# Tuning a nanobody against a Capnocytophaga protein

The starting design is a 125-residue nanobody modelled against a largely helical site on an Immunity protein 30 domain-containing protein from Capnocytophaga.

Target sequence, possibly a single domain: MIEKDYLKRQIDLFFEELTALLSKKPAKEEQLKYLDYLAEKYTPHTLTYFINTPTETILLAYKNSEDTLEIISELLFFFDDKTTLQKTADIIKYLNRSSKEYSFRRNTHLQELIHKLQ

Starting nanobody: EVQLVESGGGLVQPGGSLTLSCAASGFTVSSNAMAWYRQAPGKKRELVAGIFTNGSIYYMDSVKGRFTISRDNAKNSVYLQMNSLRAEDTAVYYCATLIKYHLIISGSNSGLILWGQGTLVTVSS

Predicted starting complex, target first:
Amino acid sequence: MIEKDYLKRQIDLFFEELTALLSKKPAKEEQLKYLDYLAEKYTPHTLTYFINTPTETILLAYKNSEDTLEIISELLFFFDDKTTLQKTADIIKYLNRSSKEYSFRRNTHLQELIHKLQ
Amino acid sequence: EVQLVESGGGLVQPGGSLTLSCAASGFTVSSNAMAWYRQAPGKKRELVAGIFTNGSIYYMDSVKGRFTISRDNAKNSVYLQMNSLRAEDTAVYYCATLIKYHLIISGSNSGLILWGQGTLVTVSS
């Protein structure tokens, strides 16, 4: 049994890779490929799985893994169809209620989502 | 080029007051969420206060009632008024925002956090 306590947390590594993506400002096709890579690396499922799975199912599956929910919300934030916008907003609202840490980024994104859903 | 420049740090006695300033260039503070963070020696950088584009404001619990975040759109600046300072407020203070990156897929803006260079606040008798 080897613990990964001496390694960076998975969410920190995820944000390092997301930062690299955003800094390069890649074209849409490259963005999609990288998002698929991140989903498969940092979650148990594909990006398509999260897009098509009901929000309530996702929340129930990961209610005890807030880092995974955060990662899912960041990946889904890249999509703007009404169903996905609502899913992302609902996950962020759940995280805001359940997390002890206030997140400037998460709340900035939520305000963007609320505006787009109006 | 986008930039944040903090100023106003210094040495102050407990119970004193200090005003930090953050001048922004390359974007407008009225159109972006702005924040102050701080980092004490040996501790993680922590969010102190945020002001959002809709005018809503966040404060961490330990500074509520003592600190006030505000912005001046004409000067393109954000301020942190710190009153009733305590030794525990000693830290380097950073102004921050999210640099907006237009997400081609969604049309939404996501971003990377941009930090200023920091300004040191020391609260000591």

Every structure and binding outcome here is computed, and none is measured. Numbering is sequential along each chain, and residues are the nanobody's unless marked as the target's.

Ala33, Ala35, Leu47, Phe52 and Leu98 gather around target Phe104, while Tyr58 rests against target Tyr102. The long CDR3 loop reaches across target Leu22, Phe77 and Phe78 and hydrogen-bonds to target Arg105. Each trial is compared with the reference, the best design so far.

## G111E

Is G111E a predicted upgrade? No, it is a downgrade, and the starting design stays. Gly111 in CDR3 hydrogen-bonds to target Arg105 through its backbone. Glutamate might seem a natural partner for arginine, but the variant cannot be placed reliably. The loop may need glycine's small size or flexibility here.

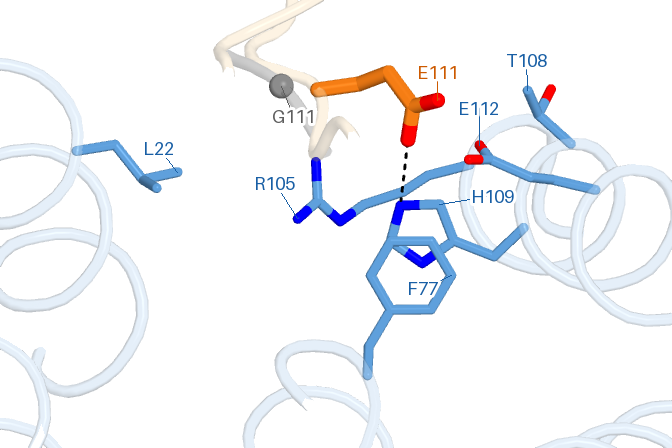
G111E beside target Arg105 and Thr108, with the old residue gray, the new one orange and the target's residues blue. Only one of the repeated predictions is pictured each time, with dashes for its possible hydrogen bonds; the text counts only contacts that most of the models share.

## Y101R+H102G

Is the Y101R+H102G variant predicted to bind less well than the reference? No, it is predicted to bind better and becomes the reference. In CDR3, Tyr101 lay against target Leu22 and Lys25, and Arg101 keeps only the leucine. Gly102 grazes target Lys25, whereas histidine had no lasting partner. Ala33 and Phe52 also gain contact with target Thr108. Glycine may let the loop settle differently, but neither mutation is tested alone.

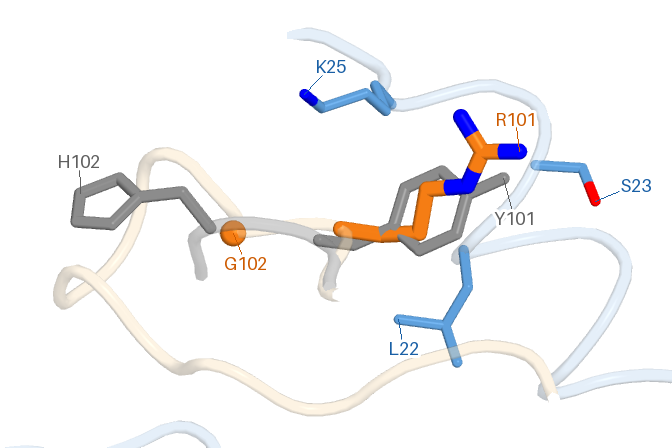
Y101R+H102G near target Leu22, Ser23 and Lys25.

## A33S

How does predicted affinity change with A33S? It holds steady, and the reference keeps alanine. Either residue at this CDR1 position sits against target Phe104 and Thr108. Serine seems small enough to fit, but its hydroxyl finds no hydrogen bond to the target.

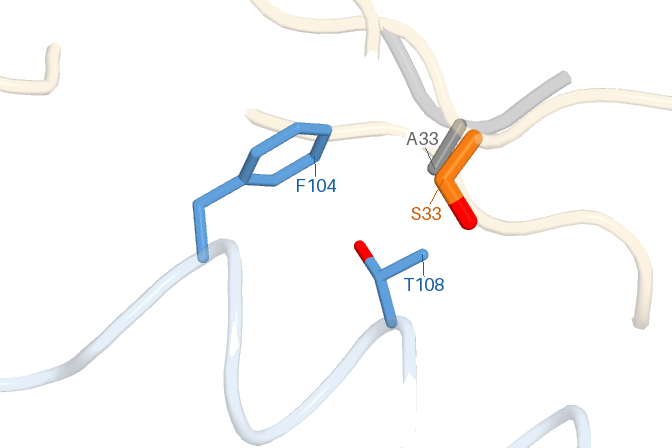
A33S with target Phe104 and Thr108.

## L98V

If we introduce L98V, should we expect the binder to improve? Yes, a large improvement is expected, and this becomes the reference. At the base of CDR3, Leu98 touched target Arg105 and Thr108, and valine adds target Phe104. The pose shifts: Ile99 meets target Leu22 and hydrogen-bonds through its backbone to target Arg105, while Gly102 pairs with the backbone of target Leu22. Although some other contacts are lost, the shorter side chain probably lets the nanobody seat more snugly.

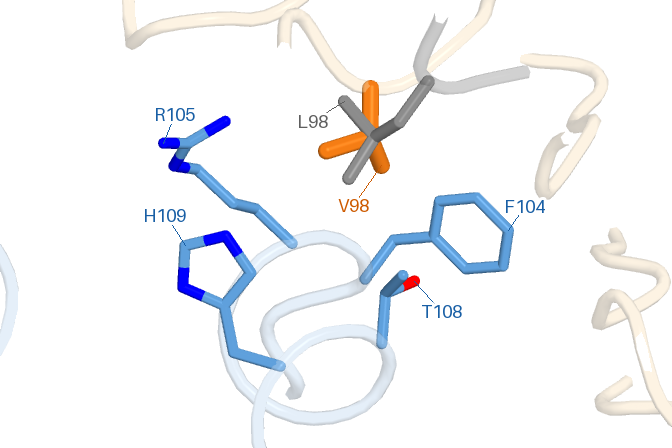
L98V among target Phe104, Arg105 and Thr108.

## I105V

Assume I105V is introduced: is binding predicted to drop? No, it is predicted to stay level, so the reference stands. Ile105 in CDR3 only skims target Thr19 and Ser23. Valine settles against that threonine and the Leu103 backbone bonds to that serine, but these additions bring no clear benefit.

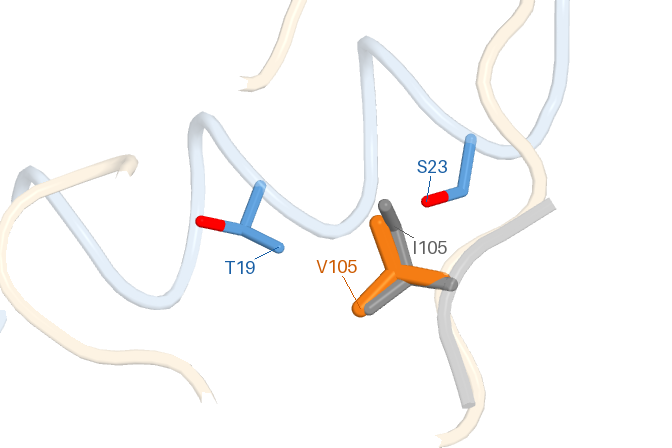
I105V beside target Thr19 and Ser23.

## R101F+L103N

Is R101F+L103N an upgrade? No, it is a large predicted downgrade and is discarded. In the reference, Arg101 hydrogen-bonds to target Gln31. Phenylalanine's ring cannot, and it lies against target Leu22 and Lys25 instead. Asn103 loses leucine's faint touch on target Ser23. The pose shifts, and Ile99 and Gly102 let go of target Leu22, losses that seem to outweigh a new salt bridge from Lys100 to target Glu112.

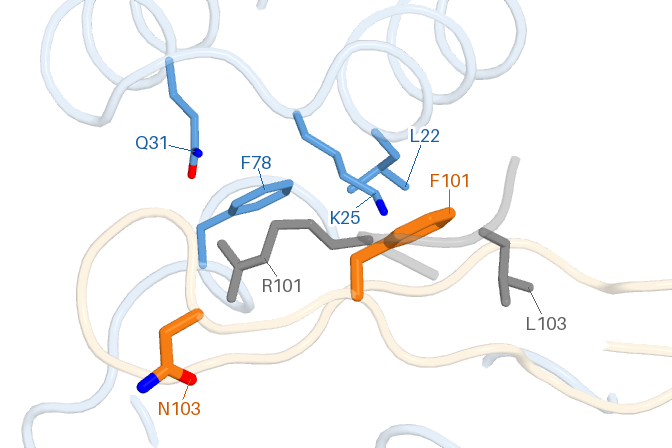
R101F+L103N near target Leu22, Lys25 and Gln31.

## V98L+K100R+I104V+S106D

Should the V98L+K100R+I104V+S106D variant bind less well than the reference? Yes, predicted binding is far weaker, and the mutations are dropped. From positions that had little or no contact, Arg100 and Asp106 form salt bridges with target Glu112 and Lys28 respectively, and Val104 brushes target Lys28 and Gln31. But Leu98 loses target Phe104, the pose shifts, and Ile99 releases target Leu22 and Arg105. Undoing L98V is a plausible cause, though not isolated here.

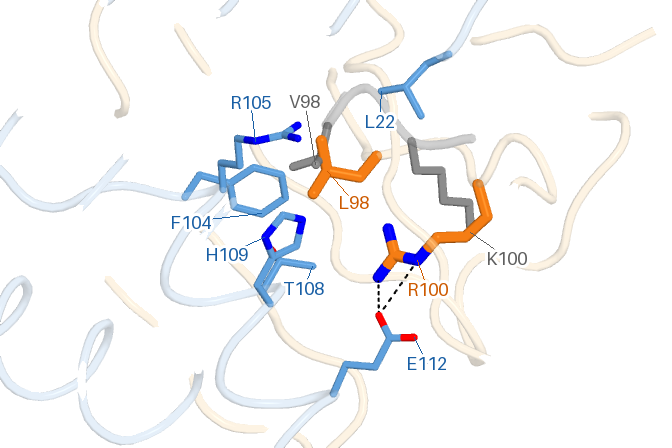
V98L+K100R with target Phe104, Arg105 and Glu112.

## F52I+Y58A+V98S+L112Y

What happens to predicted affinity with F52I+Y58A+V98S+L112Y? It falls sharply, leaving the reference in place. Phe52 and Val98 flank target Phe104, Tyr58 covers target Tyr102, and Leu112 in CDR3 nestles among target Phe15, Leu18, Thr19, Glu74 and Arg105. The variant has no dependable pose. Shrinking the first three probably strips away hydrophobic packing, while tyrosine may crowd the leucine's niche.

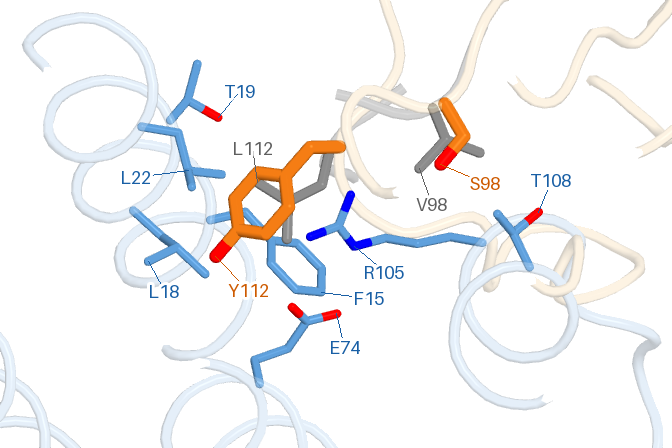
L112Y+V98S overlaid on the earlier pose, near target Phe15, Leu18 and Arg105.

## F52M+Y58F

Should we expect improvement from F52M+Y58F? No, expect a decline, so neither CDR2 mutation is kept. Met52 retains target Asn107, Thr108 and Gln111 but loses target Phe104, while Phe58 meets target Tyr102 as tyrosine did. Hydrogen bonds from Ser56 to target Gln111 and from Gly102 to target Leu22 also vanish. The missing contact between aromatic rings may be responsible, though Y58F could contribute.

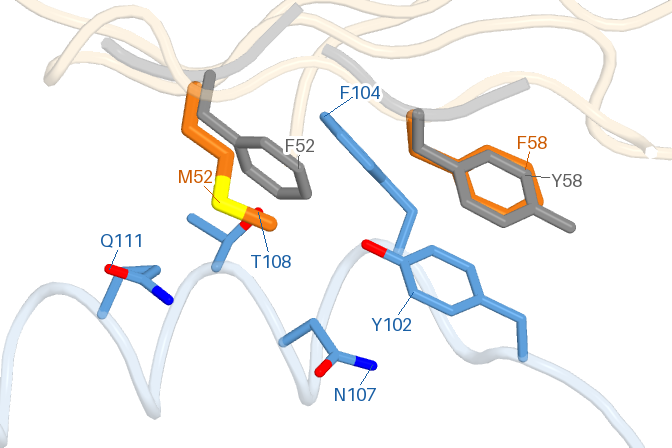
F52M+Y58F beside target Tyr102, Phe104 and Gln111.

## A35Y+I105Q

Suppose we make A35Y+I105Q: is binding predicted to drop? Yes, steeply, and the pair is set aside. Ala35 in CDR1 sits directly against target Phe104, whereas Ile105 hardly reaches target Thr19 and Ser23. No convincing pose emerges for the variant. A reasonable guess is that tyrosine cannot fit where alanine did.

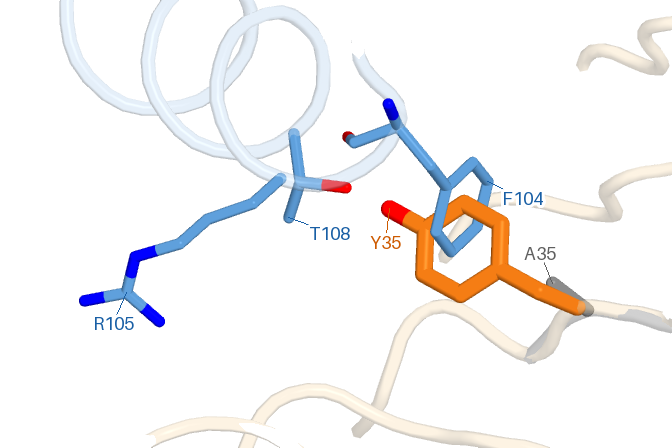
A35Y overlaid on the earlier pose, with target Phe104, Arg105 and Thr108.

## I57L

Is I57L an upgrade? No, it is predicted to be more of a sidegrade and is not adopted. Neither residue at this CDR2 position keeps contact with the target, which probably explains why the swap matters so little.

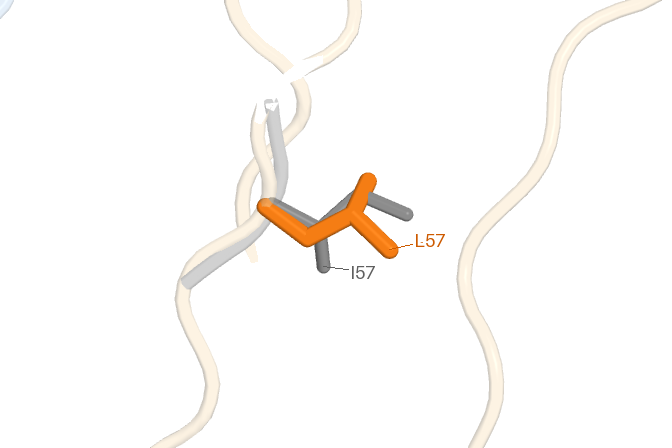
I57L, with no target residue close enough to draw.

## N54Y+G102K+N109R+G111D

Does the N54Y+G102K+N109R+G111D variant bind less well in the model? Yes, far less well, so the reference is unchanged. In CDR2, Tyr54 trades a light touch on target Gln111 for packing against target His115. Lys102 only grazes target Lys25 and loses glycine's backbone bond to target Leu22. Arg109 and Asp111 remain marginal, near target Thr19 and Arg105 respectively. Replacing both glycines may restrict the loop, which would fit the G111E result.

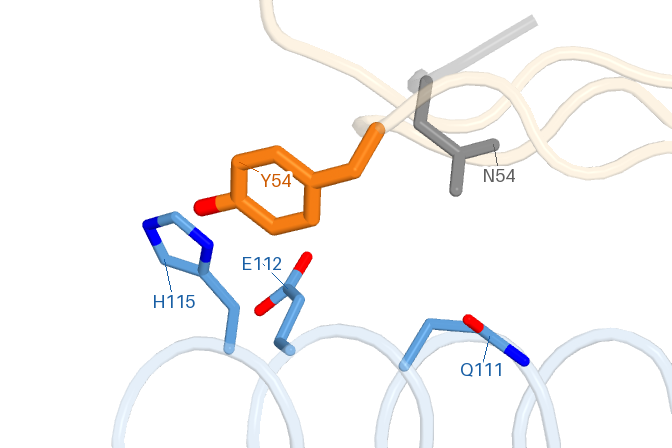
N54Y near target Gln111, Glu112 and His115.

## I104V+I105V+N109S+I113M

How does predicted affinity respond to I104V+I105V+N109S+I113M? It rises, and these CDR3 mutations join the reference. Val105 turns glancing contacts into packing against target Thr19 and a backbone hydrogen bond to target Ser23. Val104 now brushes that serine, Ser109 skims that threonine as asparagine did, and Met113 lightly touches target Phe104 as well as target Arg105. Arg101 also gains target Leu22 and Phe78. Since I105V alone made no clear difference, the gain seems to need at least one of its companions.

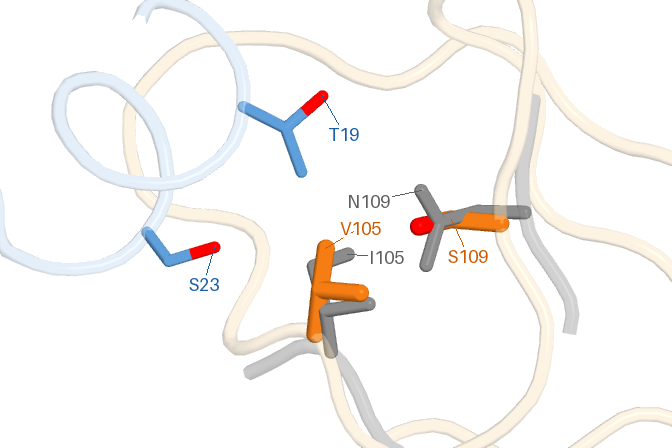
I105V+N109S with target Thr19 and Ser23.

## M34V+Y58W+R101H+V105S

If we introduce M34V+Y58W+R101H+V105S, should the binder improve? No, a decline is expected, and the set is left behind. Val34 in CDR1 still only grazes target Phe104, and Trp58 still meets target Tyr102. His101 loses arginine's hydrogen bond to target Gln31 and scarcely reaches target Leu22 and Phe78, while Ser105 loses hold of target Thr19 and Ser23. These CDR3 losses are the likeliest explanation.

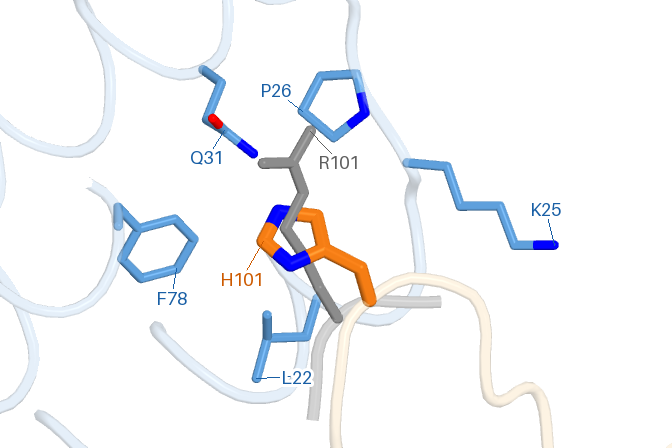
R101H beside target Leu22, Gln31 and Phe78.

## F52N

Assume F52N is introduced: is binding predicted to drop? Yes, by a wide margin, so phenylalanine stays. Its ring spans target Phe104, Asn107, Thr108 and Gln111, whereas asparagine just brushes the last two. Val105 also slips off target Thr19. This lone mutation suggests that position 52 needs a broad hydrophobic surface.

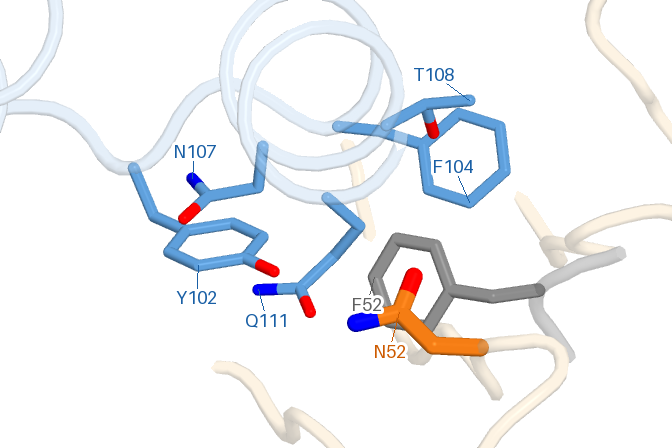
F52N with target Phe104, Asn107, Thr108 and Gln111.

## What this target wants from a binder

The best design carries L98V+Y101R+H102G+I104V+I105V+N109S+I113M. It is predicted to bind far better than the start, with a confidently modelled interface.

Its sequence: EVQLVESGGGLVQPGGSLTLSCAASGFTVSSNAMAWYRQAPGKKRELVAGIFTNGSIYYMDSVKGRFTISRDNAKNSVYLQMNSLRAEDTAVYYCATVIKRGLVVSGSSSGLMLWGQGTLVTVSS

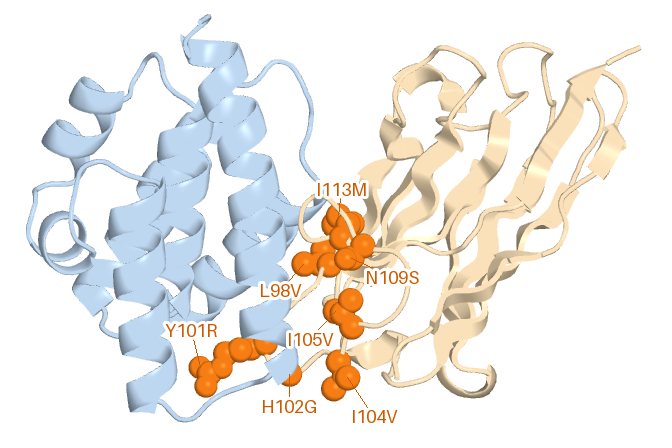
The final complex, with the target pale blue, the nanobody pale orange and the mutated side chains as orange spheres.

The predictions favor a close hydrophobic fit around target Phe104: small residues at nanobody positions 33 and 35, phenylalanine at 52, and valine rather than leucine at 98. Leu47 and an aromatic residue at 58 cover target Tyr102.

Along CDR3, they favor Arg101 reaching target Gln31, Leu112 tucked against target Phe15 and Leu18, and glycines at 102 and 111. The loop's backbone supplies hydrogen bonds to target Leu22, Ser23 and Arg105.

They argue against a small polar residue at 52, an acidic one at 111 and, less certainly, bulk at 35. In these models, new salt bridges do not make up for disturbing the fit around target Phe104 and Leu22.